A binder for this site on a Pseudomonas DUF6957 family protein has to deal with two kinds of chemistry at once. The target's strands expose aliphatic and aromatic side chains, while charged groups lie among them and in the neighboring loops. Covering nonpolar surface generally helps two proteins associate, but stripping water from a charge is costly unless a polar partner takes its place.

The target sequence is: MGKLRRLVIEAAIIVRGWLWIDLDVTEAQRVELEKTRRQPAIIYAHTVIYDSARRWDVGDFVRTSPLYRFDEGFLFKTLNSIYVLLGDGVRKRAALETVGRIF

The starting design, an 84-residue minibinder with three helices, is: PRESYESEEEKRERLSEGLQELRELLRGSPRKRAAFQAFAEEFAKDAGEYGGLAELADIDNMSDEEFARVIEKLVRQIARRRAQ

Predicted complex (target, then binder):
């Protein structure tokens, strides 16, 4: 049973030009994600508007870790970061080998 | 990080356009505005530096500059736990 207070958020990133990818994962991968209450989805975003941790320059590409919680249609939360999704995005499904390794 | 050859002016313009897009998103949906603000409040309370977050309640009356400052403050509050 995960609580919001158990998350240690290290960064808040505002992005546009994002692609939501639902991942085709193996049963073993699904089990590992479930241990941390994560779901097999990630975001690729081509444009970083703002990064509170200043790890990324404006305009940098970002690829997220797997989804922990998605709120109100625009707040994509991972275990350690939150991505504010601006504008319309694209959603598709892809295999892990297509998008690179997540684990 | 990825290399970028944007000028500083181009970066500033993209930031301004992105913030305006965020403002329109939050202005168009009180539920999203409330969720964004409540999210920032939750992390501010954990850091022990809670201030009222009613700042977004007046979003319709803010200048673009005021909105940018409010967003920067809220985003920095979210990330404060990383700073040493």
């Amino acid at each position: 049973m995960g609580k919001l207070r158990r998350l240690v958020i290290e960064a808040a990133i505002i992005v546009r030009g994002w692609l939501w990818i639902d991942l085709d994962v193996t049963e073993a991968q699904r089990v590992e994600l479930e241990k941390t209450r994560r779901q097999p989805a990630i975001i690729y975003a081509h444009t970083v508007i703002y990064d509170s941790a200043r790890r990324w320059d404006v305009g940098d590409f970002v690829r997220t870790s797997p989804l922990y919680r998605f709120d109100e249609g625009f707040l994509f939360k991972t275990l350690n970061s939150i991505y504010v999704l601006l504008g319309d995005g694209v959603r598709k499904r892809a295999a892990l080998e297509t998008v690179g390794r997540i684990f | 990080p990825r290399e970028s050859y944007e000028s500083e002016e181009e970066k500033r313009e993209r930031l301004s356009e992105g913030l305006q897009e965020l403002r329109e998103l939050l202005r168009g949906s009180p539920r999203k505005r409330a969720a964004f603000q409540a999210f920032a409040e939750e992390f501010a309370k954990d850091a022990g530096e809670y201030g009222g977050l009613a700042e977004l309640a007046d979003i319709d009356n803010m200048s673009d500059e005021e909105f940018a400052r409010v967003i920067e403050k809220l985003v920095r509050q979210i990330a404060r736990r990383r700073a040493q």

All structures and binding effects here, however reasonable they look, are computed rather than measured. A script chooses the mutations, and each variant is built on the best design so far and compared with it. Mutations always refer to the binder.

The first variant carries R76Q in helix 3, where the arginine only grazes target Y50. The mutation is computed to be neutral and is not kept. Glutamine forms a hydrogen bond to Y50, but such a bond may do little more than replace one with water.

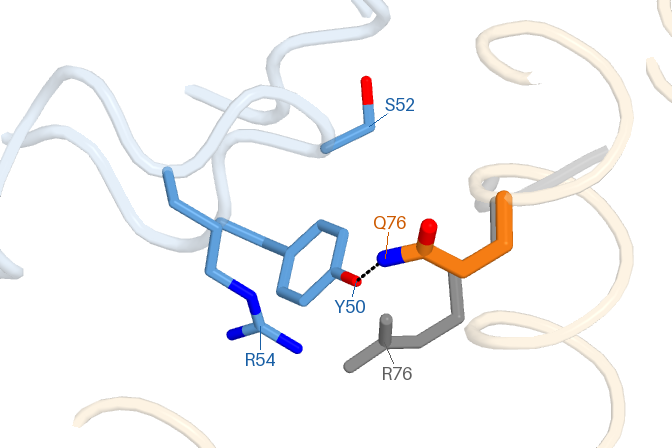
R76Q is shown with the old side chain in gray, the new one in orange, and target Y50, S52 and R54 in blue. Dashes in these pictures mark polar contacts in a single prediction; the description keeps to bonds found in a majority of the models.

One helical turn away, E72D shortens a binder glutamate that also brushes target Y50. No change in affinity is expected. Aspartate hydrogen-bonds to Y50, again suggesting that a bond to this tyrosine is worth little by itself.

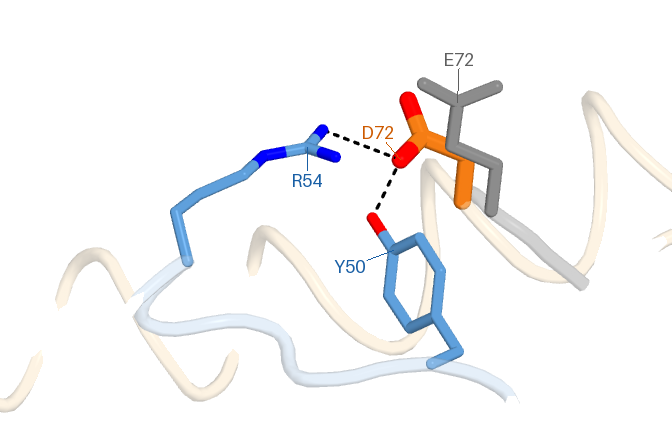
Binder mutation E72D is shown beside target Y50 and R54.

R2Y replaces an arginine in the binder's N-terminal loop that lies just within reach of target H46. In silico, the variant performs about as well as the starting design, which stays in place. Tyrosine finds no stable contact, and there was probably little to lose.

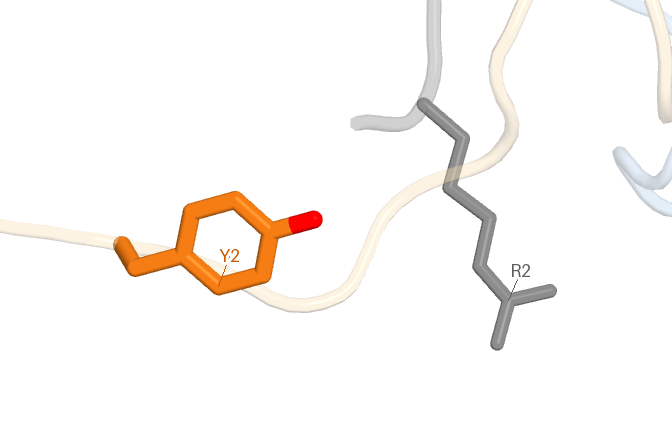
R2Y is shown with the old binder superimposed on the new pose and no target residue near enough to draw.

F43L and R76L come together. In helix 2, F43 rests against target I9, while R76 skims target Y50. The pair is computed to make no real difference and is set aside. L43 still meets I9, L76 has no lasting partner, and binder F39 loses contact with target K77. Leucine seems an adequate substitute in this setting.

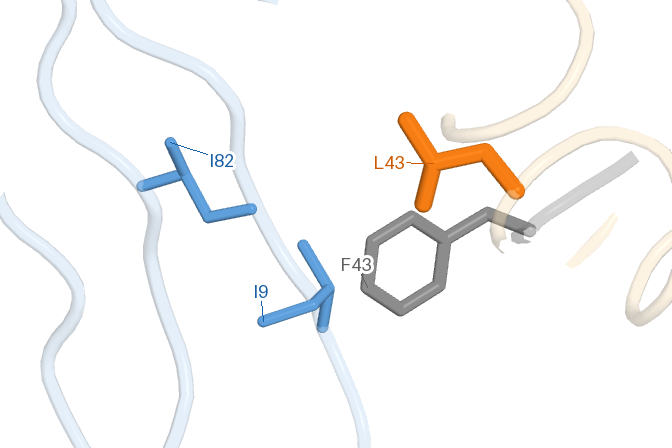
F43L is shown with target I9 and I82.

In helix 1, K11H changes a lysine that forms a salt bridge with target D57 and lies against V58, and G18Y changes a glycine that lightly touches target I49 and L86. This variant is expected to reduce affinity and is dropped. No reliable bound arrangement emerges, so the new contacts are unknown. Losing the charge pair or crowding a ring into glycine's space could each be responsible.

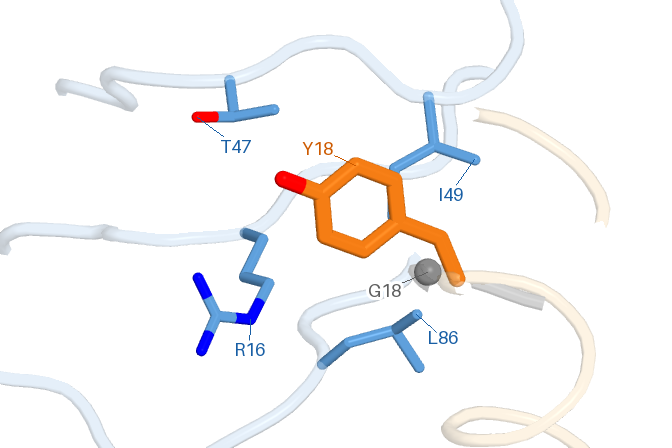
G18Y is shown among target R16, T47, I49 and L86.

The next variant combines E6L, E21V and R31Q. Loop residue E6 grazes target V58 and G59. E21 in helix 1 pairs with target R16, contacts L86 and hydrogen-bonds to the G87 backbone, while R31 in helix 2 pairs with target E72. The combination underperforms in silico. Its placement on the target is uncertain, and although removing salt bridges is a plausible cause, no single mutation can be blamed.

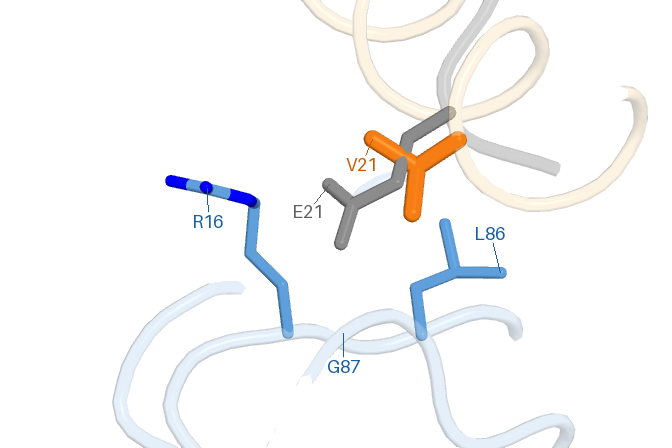
E21V is shown near target R16, L86 and G87, with the variant superimposed on the earlier design's pose.

K32R and F39W both alter helix 2, where K32 leans on target E72 and F74, and F39 on target K77 and I82. Their computed effect is neutral, so neither is retained. R32 keeps F74 and hydrogen-bonds to the target's E72 backbone. W39 spreads across target D71, L75, K77 and I82, hydrogen-bonding to D71, and binder I78 reaches target I9. A broader footprint evidently need not improve predicted affinity.

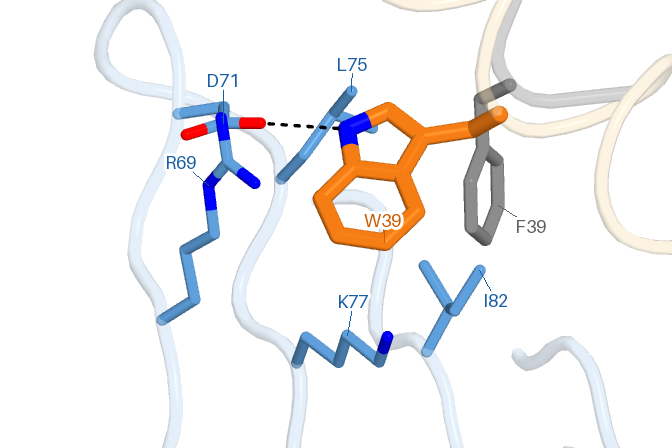
F39W is shown with target R69, D71, L75, K77 and I82.

P1F changes a terminal proline with no regular partner, and R14V changes a helix 1 arginine that lies across target T47, I49 and V58 and hydrogen-bonds to the V58 backbone. Affinity is expected to stay about level, and the starting design stands. F1 remains free, V14 only brushes I49, and binder F39 loses target K77. The arginine may contribute less than its contacts suggest.

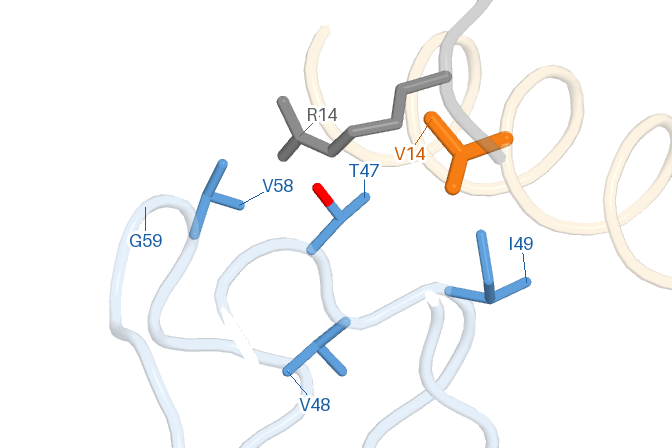
R14V is shown beside target T47, I49 and V58.

K32M is paired with E72Y, replacing the lysine that rests on target E72 and F74 and the binder glutamate at the edge of target Y50. The result is computed to be unfavorable. With no dependable model of the complex, contacts cannot explain it.

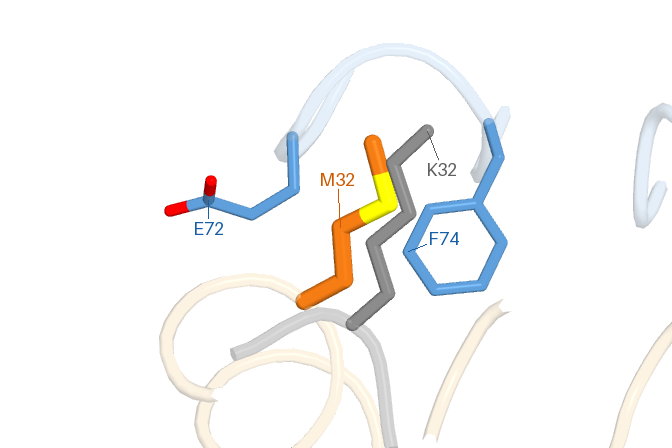
K32M is shown with target E72 and F74.

F36T, F39Y and R82Y arrive together. F36 in helix 2 covers target F74 and V84, F39 meets target K77 and I82, and R82 in helix 3 just reaches target E10. The variant underperforms the starting design in silico. It cannot be placed with confidence. One possibility is that a small, polar threonine covers the nonpolar patch poorly, though either tyrosine could also matter.

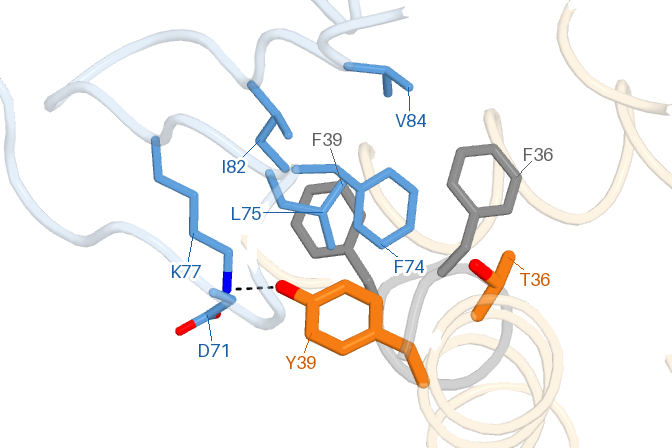
F39Y and F36T are shown with target F74, K77, I82, V84 and their neighbors.

F39S, on its own, removes the ring that sits against target K77 and I82. It is expected to enhance affinity, and this variant becomes the best design so far. Serine hydrogen-bonds to K77. A small polar group may suit the lysine's surroundings better than a ring does, or the reduced bulk may let helix 2 settle more comfortably.

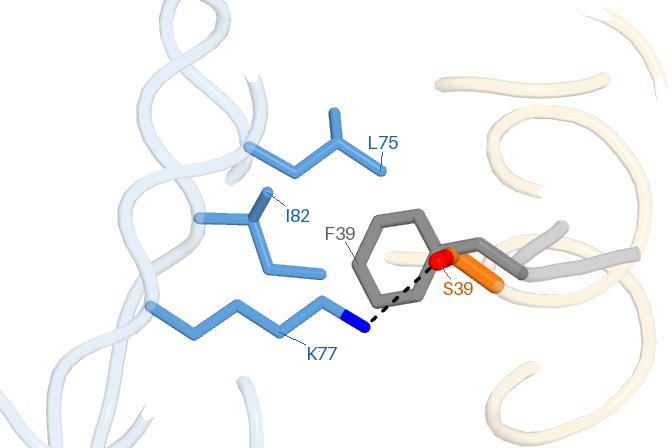
F39S is shown beside target L75, K77 and I82.

With S39 in place, L25M alters a helix 1 leucine touching target F74, and R82A trims an arginine that now has no stable contact. The pair is computed to be favorable, and both are carried forward. M25 spans target F74 and L86, A82 sits against target E10, and binder R14 picks up target T47. Flexible methionine may fit the nonpolar patch better, and alanine may allow a closer approach, but their shares cannot be separated.

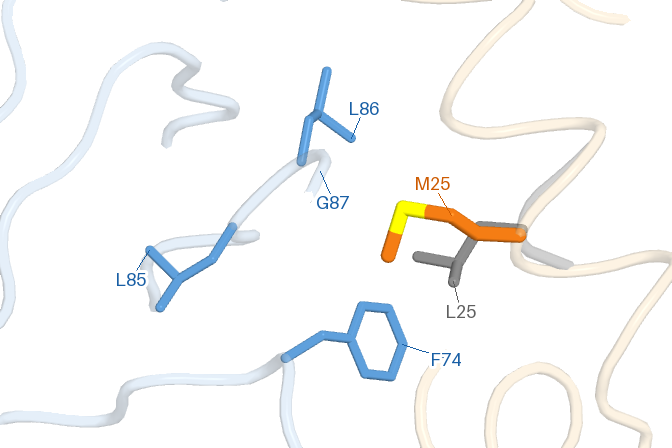
L25M is shown with target F74, L85, L86 and G87.

E21M and L26M put more methionine into helix 1. E21 engages target R16, L86 and the G87 backbone, while L26 contacts target F74. Reduced affinity is expected, and the pair is discarded. M21 still lies against R16 and L86 but makes neither the salt bridge nor the hydrogen bond, and M26 has no steady partner. Elsewhere, binder A79 gains target S52 and binder R14 loses target T47. As with the E21V variant, the result hints that the carboxylate matters, without isolating it.

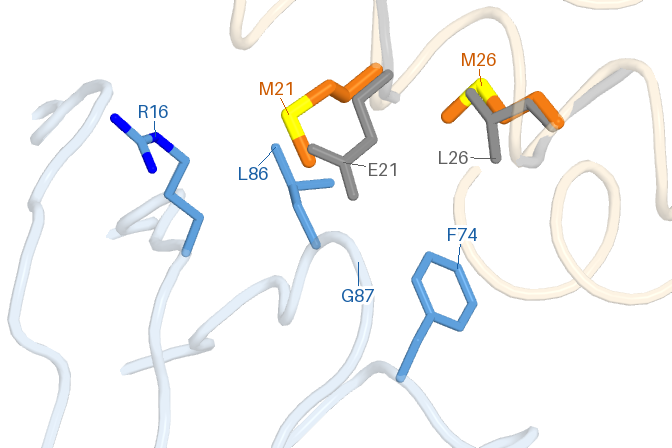
E21M and L26M are shown near target R16, F74, L86 and G87.

V75F enlarges a helix 3 valine nestled against target A12, Y50 and S52. The variant roughly matches the best design so far in silico, so valine stays. Phenylalanine keeps those neighbors and adds target I14, but binder I78 loses target I82. The gain and loss may cancel.

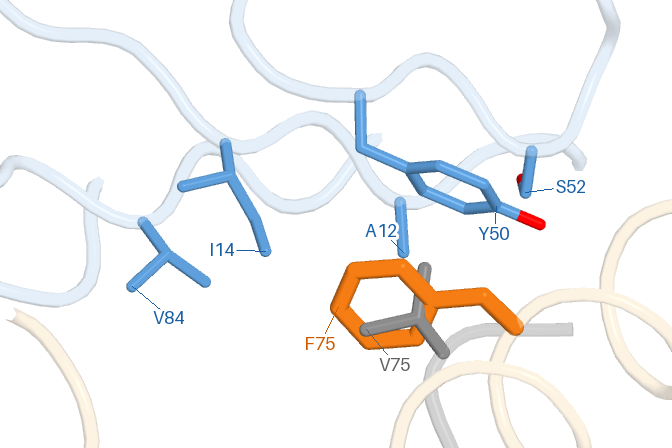
V75F is shown among target A12, I14, Y50, S52 and V84.

L22W, S39V and V75E involve every helix. Beforehand, L22 touches target L86, S39 hydrogen-bonds to target K77, and V75 contacts target A12, Y50 and S52. This set is computed to be strongly unfavorable and is rejected. The binder shifts: W22 meets target I14 and L86, V39 meets target L75 and I82, and E75 holds no contact. Despite some new packing elsewhere, binder L26 and I78 lose contacts, and a salt bridge between binder E42 and target R69 breaks. A charge at a largely nonpolar spot is a likely contributor, although the other mutations may add to the disruption.

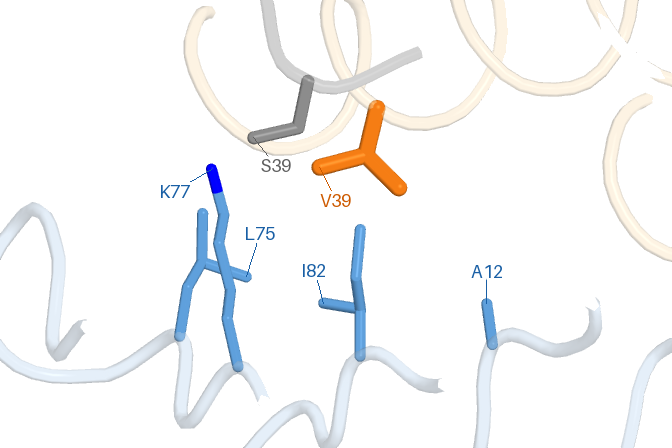
S39V is shown with target A12, L75, K77 and I82.

P1N accompanies another appearance of F43L. P1 has no steady partner, and F43 now rests on both I9 and I82 of the target. The variant underperforms in silico and is not kept. N1 stays free, L43 retains only I9, and binder E42 loses its salt bridge to target R69. Those losses may matter here, but F43L was earlier part of a neutral pair, so its effect may depend on the surrounding sequence.

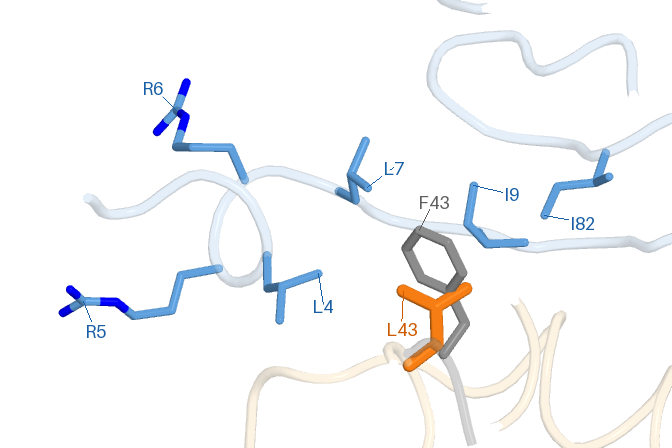
F43L is shown near target L4, R5, R6, L7, I9 and I82.

Another variant joins E3S, F43S and R76D. Loop residue E3 has no stable contact, F43 covers target I9 and I82, and R76 skims target Y50, S52 and R54. Together they outperform the best design so far in silico, and all three are adopted. Neither serine makes a steady target contact, while D76 hydrogen-bonds to Y50. The contacts do not readily explain the gain, since R76Q bonded to Y50 without benefit. Reversing the charge near target R54 might help.

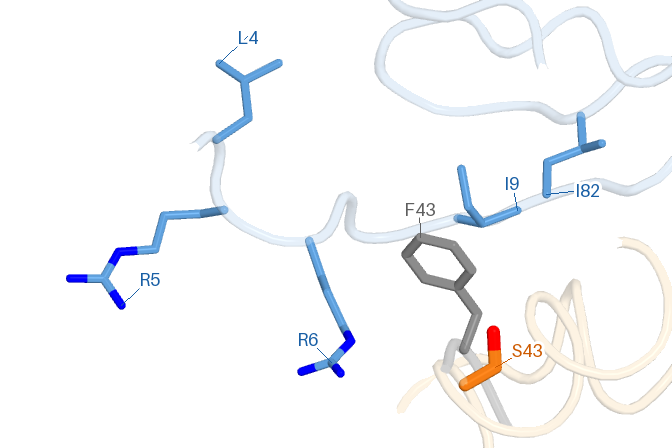
F43S is shown with target L4, R5, R6, I9 and I82.

R14A cuts back the arginine, which at this stage lies against target T47 and V58. The mutation is computed to be neutral and is not carried forward. Alanine only grazes target R16, I49 and V58, while binder K11 gains packing against target D57, and binder R31 and D46 form salt bridges with target E72 and R6, respectively. The arginine again looks dispensable, perhaps because other contacts compensate.

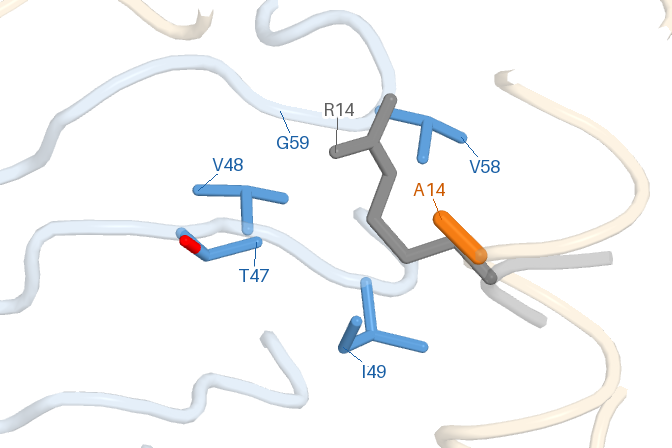
R14A is shown beside target T47, I49 and V58.

E6L and R14I replace a loop glutamate with no lasting contact and that same arginine on target T47 and V58. The pair is expected to enhance affinity, and both are kept. L6 rests on target G59, and binder I14 on target V58. Binder R2 gains hydrogen bonds to target H46 and T47, and S3 meets target D57, although binder L26 loses target F74 and S39 loses its bond to target K77. The nonpolar pair may help the N-terminal loop lie against the target, but neither mutation is tested alone.

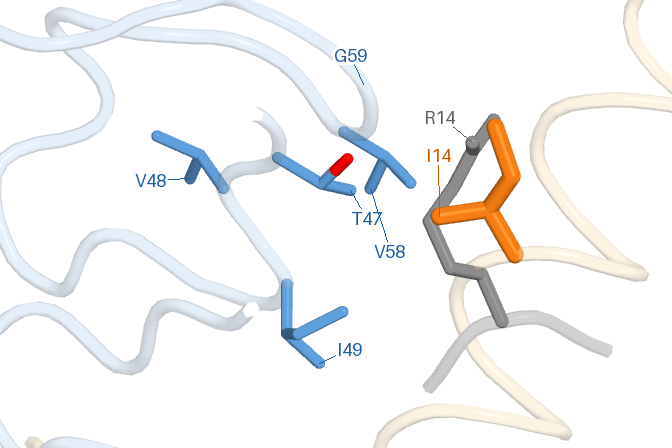
R14I is shown with target T47, V48, I49, V58 and G59.

This variant is the best design overall. It carries E3S, E6L, R14I, L25M, F39S, F43S, R76D and R82A, far outperforms the starting design in silico, and has a confidently predicted interface.

Its sequence is: PRSSYLSEEEKREILSEGLQELREMLRGSPRKRAAFQASAEESAKDAGEYGGLAELADIDNMSDEEFARVIEKLVDQIARRAAQ

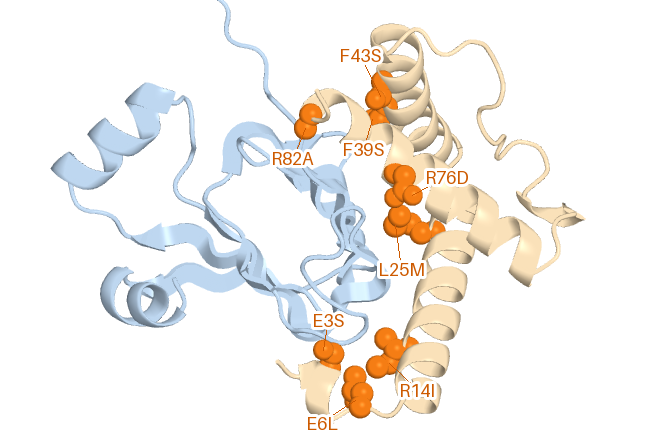
The whole final complex is shown with the target in pale blue, the binder in pale orange, and side chains that differ from the start as orange spheres.

For this target, the predictions favor a nonpolar center made of moderately sized side chains. Binder L22, M25 and F36 cover the patch formed by target F74, V84 and L86, and binder L15 covers target I49. On helix 3, V75 and I78 meet target A12, while the small A79 and A82 approach target A11 and E10, with a backbone hydrogen bond joining A82 to target I9.

Around that center, the favored design matches charges: binder K11 with target D57, E21 with target R16, and R31 with target E72. Binder D76 hydrogen-bonds to target Y50. Nonpolar residues at binder positions 6 and 14 sit on target G59 and V58, alongside hydrogen bonds from binder R2 to target H46 and T47 and from S3 to target D60. Serine at binder position 39 is the only improvement isolated by a single mutation. Its hydrogen bond is absent from the final model, so its small size may be what counts.

The predictions argue against removing the charge pairs, introducing a charge at binder position 75, shrinking F36, or putting large rings at positions 18 and 22, though each warning comes from variants with several mutations. Extra bulk at 39 or 75 adds contacts without a computed benefit. What the models favor is close coverage of the nonpolar strands, with polar partners for the charges around them.